Biochemist: The target is a type II toxin-antitoxin system RelE/ParE family toxin from Brachyspira: MNIEFYKNSNGKEPVKDFIDSLSSDNKKLFSAKILTVSKLLQKDIISRELFKKISEDIWEIRFKNIRVFVFIKNYNMYLLHAIIKKRDDIPKRDLNLAIKRAKEIKDYIK

The starting binder is a nanobody: QVQLQESGGGLVQAGGSLRLSCAASGSISSLPTMGWYRQAPGKQREFVAISVDGITVYAGSVKGRFTISRDNAKNTVYLQMNSLEPEDTAVYYCNVLDGFAEYWGQGTQVTVSA

Structure prediction before any mutation:
Amino acid sequence: MNIEFYKNSNGKEPVKDFIDSLSSDNKKLFSAKILTVSKLLQKDIISRELFKKISEDIWEIRFKNIRVFVFIKNYNMYLLHAIIKKRDDIPKRDLNLAIKRAKEIKDYIK
Amino acid sequence: QVQLQESGGGLVQAGGSLRLSCAASGSISSLPTMGWYRQAPGKQREFVAISVDGITVYAGSVKGRFTISRDNAKNTVYLQMNSLEPEDTAVYYCNVLDGFAEYWGQGTQVTVSA
């Protein structure tokens, strides 16, 4: 499954920028987890410790206090939005942003 | 610049056990993601087990019989294979993820006789 970064209208990639802001070790560990989740989901192998389904085609990847929302379509995993989670719940604003970005991608790949 | 050394394969009778080892060396971070895949003759390489950030995930066909573990100080991953069946016969490959970089071992043969 191919890994794609959401790109806004200015050409910026918010999740890529987030990953680049991490320490060298966390950047590598997080990138490897993204790749692992892409492999497991392609084979329909579920692990609630690594990822969670949020909606029909949106998943949450989990790494320490970091959460990454992804959209999966046509053998592509699009990295939509990343946050540092401070509580057990995810802010509605961040969920809505991920949903909005998934819709943008759906409209583009049609 | 990363080398993977697998060991522990061999011939065993059904119901038996084997323990595979894979040591990673070279230009690699201190906490790579490590796992095992296998490929039977005429089949595609399939996932067996992975250890990522202290979390273990198993293929359904091996869950409860195989146990993945690791020694982070040695960058070594293990696969304890119990209650082996002839269907487990394959070349077992060590897999290491270091960031988005992916490395594969040369494979070690496991043969389970009836």

Where do they meet?

Structural biologist: Mainly along the target helix that includes Lys28 through Leu40, numbering each chain sequentially. The nanobody's CDR3 lies against it, with salt bridges to target Lys28 and Lys39. CDR2 covers target Lys33, Thr36, Leu50 and Phe63, while framework Phe47 meets target Leu40 and Ile45. Every structure and outcome here is a computed view of the interface, not a measurement.

Biochemist: The first candidate is D53M. What does that replace?

Structural biologist: Binder Asp53, in CDR2, rests against target Phe63 and forms a salt bridge with Lys33. The substitution is predicted to impair binding. Methionine reaches target Leu29, Phe63 and Lys64, but these contacts probably cannot repay the lost charge pair.

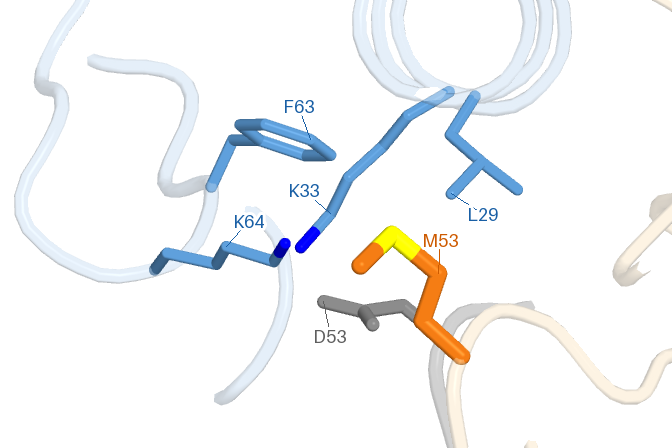
D53M near target Leu29, Lys33, Phe63 and Lys64, with the old side chain gray, the new one orange and target residues blue. Dashes in these pictures mark polar contacts in a single prediction; the discussion ignores those that don't recur across predictions.

Biochemist: What about D98E, in CDR3?

Structural biologist: Binder Asp98 makes the salt bridge to target Lys28. Predicted affinity rises, so D98E enters the baseline. The longer glutamate keeps the negative charge yet only grazes that lysine, so the contacts don't explain the gain.

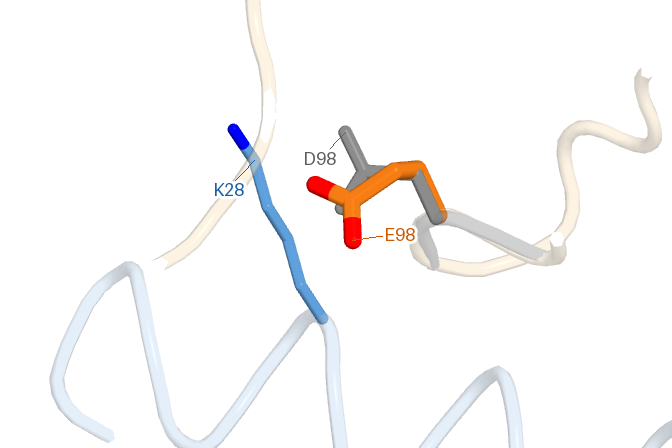
D98E beside target Lys28.

Biochemist: And F100H, in the same loop?

Structural biologist: Binder Phe100 lies against target Ile3, Ser31 and Ile34. This candidate ranks far lower. Histidine keeps only a faint contact with Ser31, and binder Gly99 loses its backbone hydrogen bond to target Ala32. A smaller, more polar ring likely suits the isoleucines poorly.

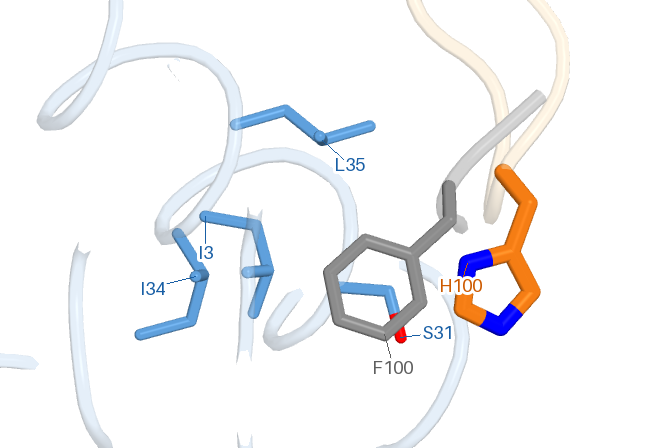
F100H with target Ile3, Ser31, Ile34 and Leu35.

Biochemist: How does I55V fare?

Structural biologist: Ile55, in CDR2, contacts Glu49 and Leu50 of a target loop. Valine is predicted to improve binding and is carried forward. It keeps both partners, while in CDR1 Ser29 gains target Lys28 and Leu29, and Ser30 gains a backbone hydrogen bond to target Asp25. Perhaps the shorter side chain lets the nanobody settle differently.

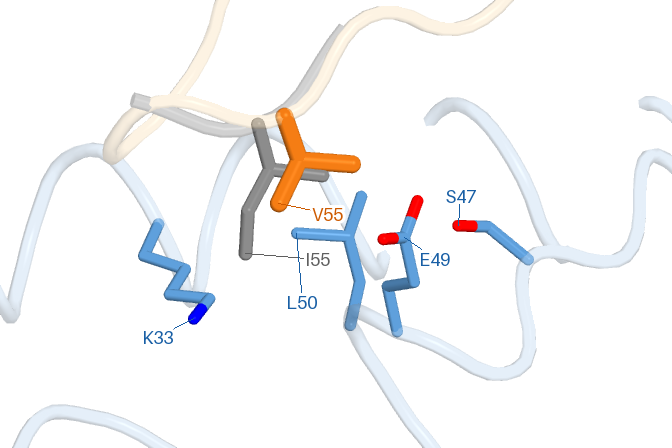
I55V with target Lys33, Ser47, Glu49 and Leu50.

Biochemist: What happens with V55W+F100L?

Structural biologist: Binder Val55 touches that same target loop, and Phe100 now meets target Ile3, Phe5, Ser31 and Ile34. Predicted affinity falls sharply. No reliable binding arrangement emerges, so there are no new contacts to read. Tryptophan may crowd the loop, or leucine may underfill the hydrophobic patch; their effects can't be separated.

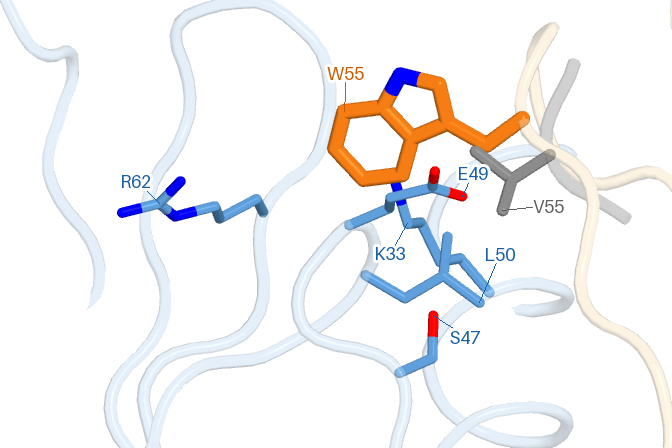
V55W with target Lys33, Ser47, Glu49, Leu50 and Arg62.

Biochemist: And S29G+L97R?

Structural biologist: Binder Ser29 sits against target Lys28 and Leu29, and CDR3's Leu97 against target Leu35 and Thr36. The pair is predicted to be strongly deleterious, and the nanobody's placement becomes uncertain. Arginine would bring positive charge near target Lys39, and glycine could loosen CDR1; either might be responsible.

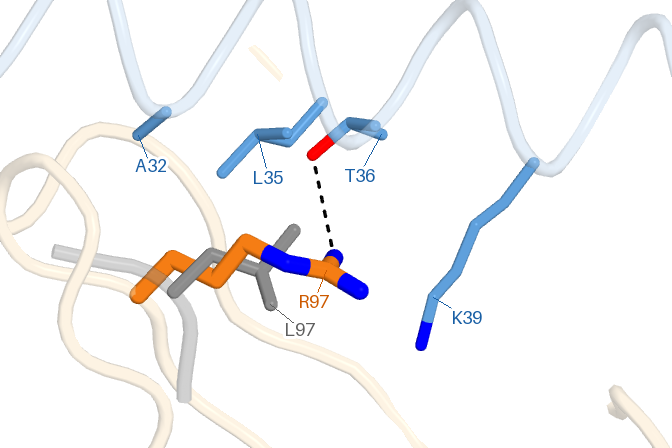
L97R with target Ala32, Leu35, Thr36 and Lys39.

Biochemist: What does an aromatic ring do in D53Y?

Structural biologist: Binder Asp53 still pairs with target Lys33 and touches Phe63. Tyrosine is predicted to diminish binding greatly. It contacts target Phe63 and Lys64 but gives up Lys33, and binder Ser29 loses target Leu29. As with methionine, extra bulk seems a poor exchange for the salt bridge.

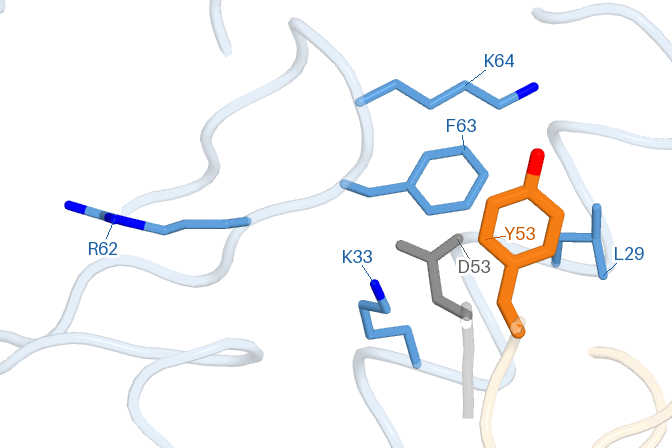
D53Y among target Leu29, Lys33, Arg62, Phe63 and Lys64.

Biochemist: And next door, V52P?

Structural biologist: Binder Val52 nestles among target Lys33, Thr36 and Leu50. The candidate ranks much lower. Proline retains Thr36 and Leu50 but not Lys33, and binder Ser30 stops hydrogen bonding to target Asp25. Proline's constrained backbone may reshape CDR2 and shift the wider fit.

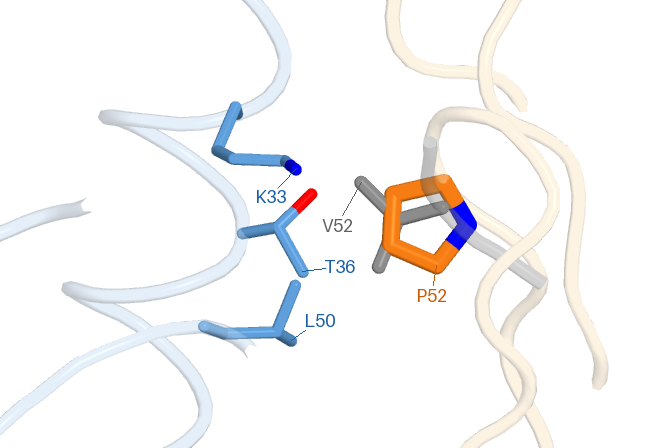
V52P with target Lys33, Thr36 and Leu50.

Biochemist: How about L97V+A101R, both in CDR3?

Structural biologist: Binder Leu97 contacts target Leu35 and Thr36, while Ala101 has no consistent partner. Together the substitutions are predicted to boost binding, and both join the baseline. Val97 meets target Ala32 and Leu35, and Arg101 just brushes Leu35. Binder Tyr37 and Asn95 gain hydrogen bonds to target Lys39. Better accommodation of that lysine may explain the gain, though neither substitution can be credited alone.

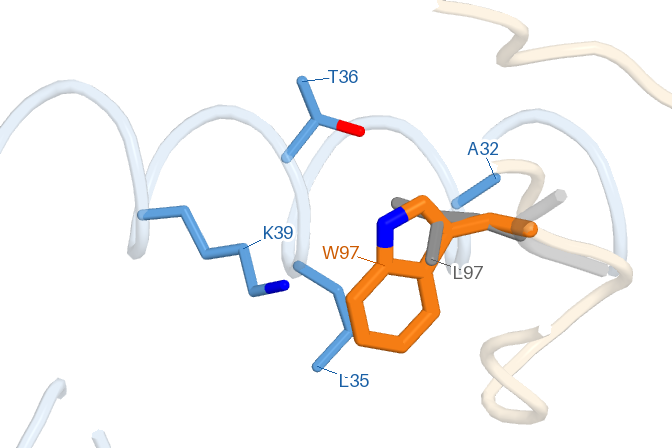
L97W with target Ala32, Leu35, Thr36 and Lys39.

Biochemist: One candidate belongs just before that pair: Y58S+L97W. How does it compare with the earlier baseline, which carries only D98E+I55V?

Structural biologist: There, CDR2's Tyr58 skims target Ile45, and binder Leu97 touches target Leu35 and Thr36. Predicted affinity falls steeply, with no dependable placement. Tryptophan may be too large against the helix, but losing the tyrosine could also matter. It is L97V+A101R that goes forward from that baseline.

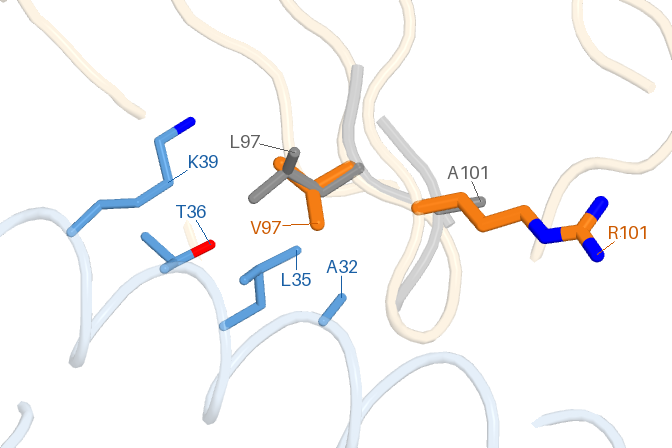
L97V+A101R with target Ala32, Leu35, Thr36 and Lys39.

Biochemist: With Val97 and Arg101 in the binder, what does T33L do?

Structural biologist: Thr33, in CDR1, lightly touches target Ala32 and Thr36. Leucine is predicted to impair binding severely. It leans on Thr36, and CDR2 gains contacts, but binder Ser27 loses its hydrogen bond to target Lys28, and Ser29 leaves target Lys28 and Leu29. The larger side chain may lever CDR1 away.

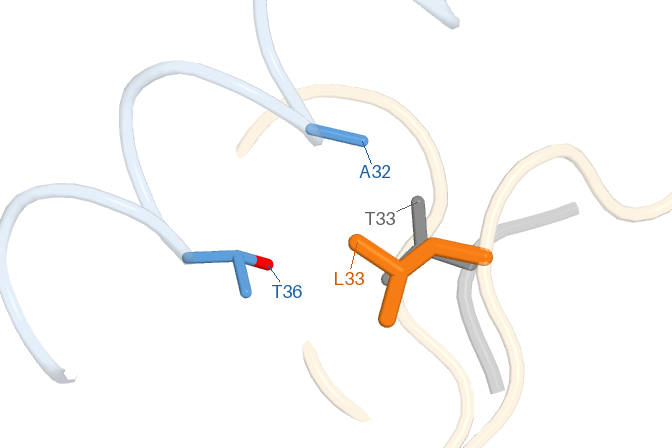
T33L beside target Ala32 and Thr36.

Biochemist: And V57I?

Structural biologist: Val57, in CDR2, contacts target Leu40. The substitution is predicted to be neutral, so the baseline stands. Isoleucine touches target Ser47 instead, and binder Phe47 also loses Leu40. This edge of the site seems to tolerate some rearrangement.

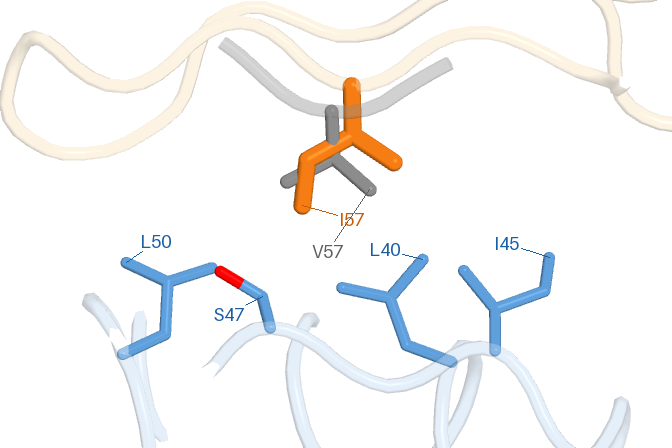
V57I with target Leu40, Ile45, Ser47 and Leu50.

Biochemist: What about S27T+E102L?

Structural biologist: Binder Ser27 hydrogen bonds to target Lys28, and CDR3's Glu102 forms a salt bridge with target Lys39. Predicted affinity is about unchanged, and neither substitution is kept. Thr27 only grazes Lys28, Leu102 lies against target Leu35 and Lys39, and binder Tyr37 and Asn95 lose their bonds to Lys39. New nonpolar contact may offset the polar losses.

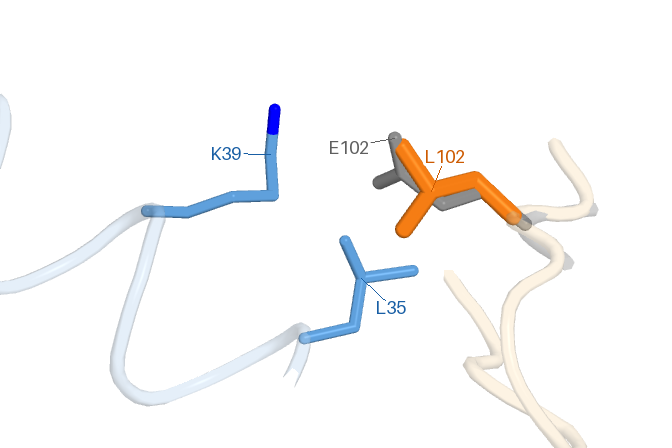
E102L beside target Leu35 and Lys39.

Biochemist: How does V55G compare?

Structural biologist: Binder Val55 rests on target Glu49 and Leu50. Glycine ranks far lower. It makes no lasting contact, and despite gains elsewhere, binder Val52 loses target Thr36, Asp53 loses its close fit against target Lys33, and Ser27 its bond to target Lys28. A compact side chain here probably supports the rest of CDR2.

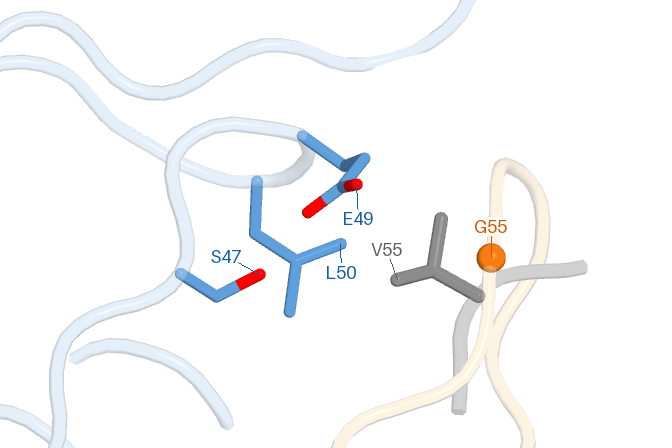
V55G with target Ser47, Glu49 and Leu50.

Biochemist: And N95L+G99R, in CDR3?

Structural biologist: Binder Asn95 hydrogen bonds to target Lys39, while Gly99 bonds backbone to backbone with target Lys28 and Ala32. This candidate is predicted to be highly deleterious. Leu95 hardly reaches Lys39, and binder Tyr37 loses its bond there too. Arg99 keeps the Ala32 bond but not the Lys28 one, and presses its positive charge close to that lysine. Repulsion and lost hydrogen bonds could both contribute.

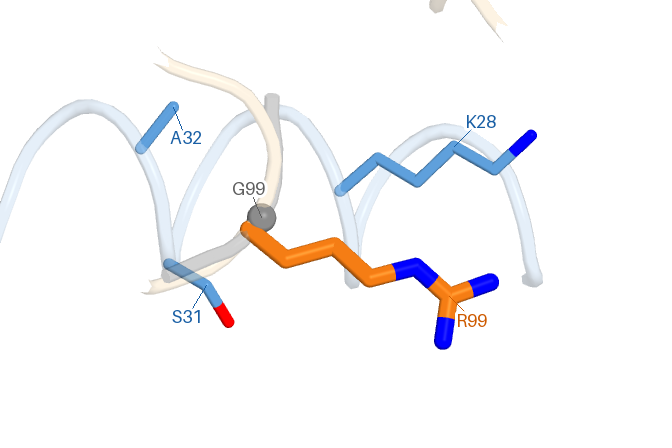
G99R with target Lys28, Ser31 and Ala32.

Biochemist: What does V97I change?

Structural biologist: Binder Val97 touches target Ala32 and Leu35. The candidate ranks about level with the baseline, so valine stays. Isoleucine extends to target Thr36 and Lys39 as well, but binder Asn95 loses its bond to Lys39, plausibly an even trade.

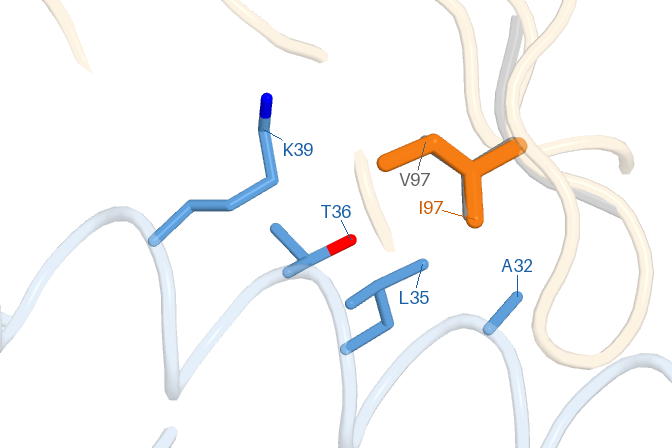
V97I with target Ala32, Leu35, Thr36 and Lys39.

Biochemist: And V52A?

Structural biologist: Binder Val52 sits among target Lys33, Thr36 and Leu50. Predicted affinity falls markedly. Alanine keeps just a trace of contact with Leu50, and although other contacts form, binder Ser27 and Ser29 lose theirs. Taken with proline, this suggests that valine's branched shape helps seat the nanobody.

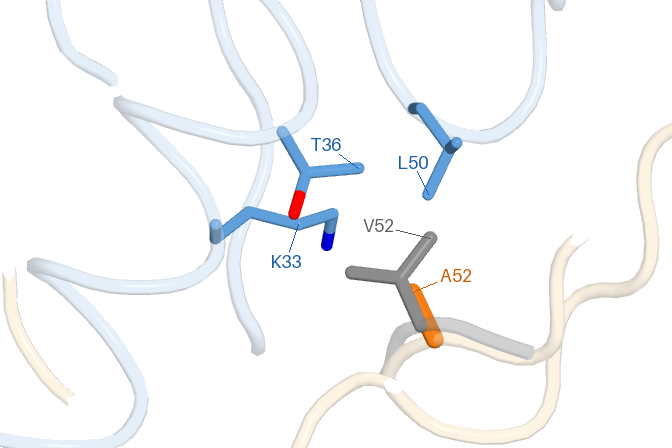
V52A with target Lys33, Thr36 and Leu50.

Biochemist: What about S29W?

Structural biologist: Binder Ser29 lies against target Lys28 and Leu29. Tryptophan is predicted to diminish binding greatly. It touches target Asp25 and Lys28, and binder Thr33 gains target Thr36, but binder Ser27 and Ser30 lose their hydrogen bonds to Lys28 and Asp25. The large ring probably displaces its CDR1 neighbours.

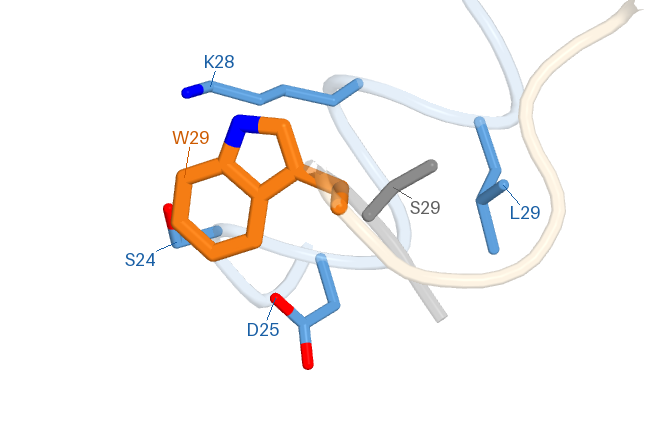
S29W with target Ser24, Asp25, Lys28 and Leu29.

Biochemist: Which design ranks highest overall?

Structural biologist: The one carrying I55V+L97V+D98E+A101R. It ranks far higher than the start, with a confidently predicted interface: QVQLQESGGGLVQAGGSLRLSCAASGSISSLPTMGWYRQAPGKQREFVAISVDGVTVYAGSVKGRFTISRDNAKNTVYLQMNSLEPEDTAVYYCNVVEGFREYWGQGTQVTVSA

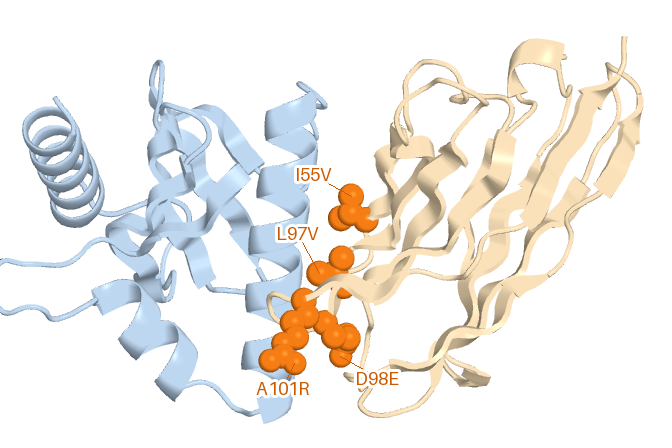
The whole final complex, with the target pale blue, the binder pale orange and side chains that differ from the start as orange spheres.

Biochemist: So what does this target want from a binder?

Structural biologist: The predictions favor compact hydrophobic side chains, with polar partners for the target's lysines. In CDR2, that means valines at 52 and 55 against target Leu50, and Asp53 opposite target Lys33. In CDR3, they favor valine or isoleucine at 97, Gly99 bonding to the helix backbone, and Phe100 over target Ile3, Phe5 and Ile34. Glu98 and Arg101 are retained without clear contact roles.

Binder Tyr37, Asn95 and Glu102 engage target Lys39, though a candidate with leucine at 102 ranks similarly. CDR1 appears to need small residues at 29 and 33, preserving its contacts around target Asp25 and Lys28.

The predictions disfavor bulk at those CDR1 positions, removing the charge at 53, alanine or proline at 52, glycine at 55 and histidine at 100. Tryptophan at 55 or 97 and arginine at 97 or 99 also look risky, though that evidence comes only from paired substitutions.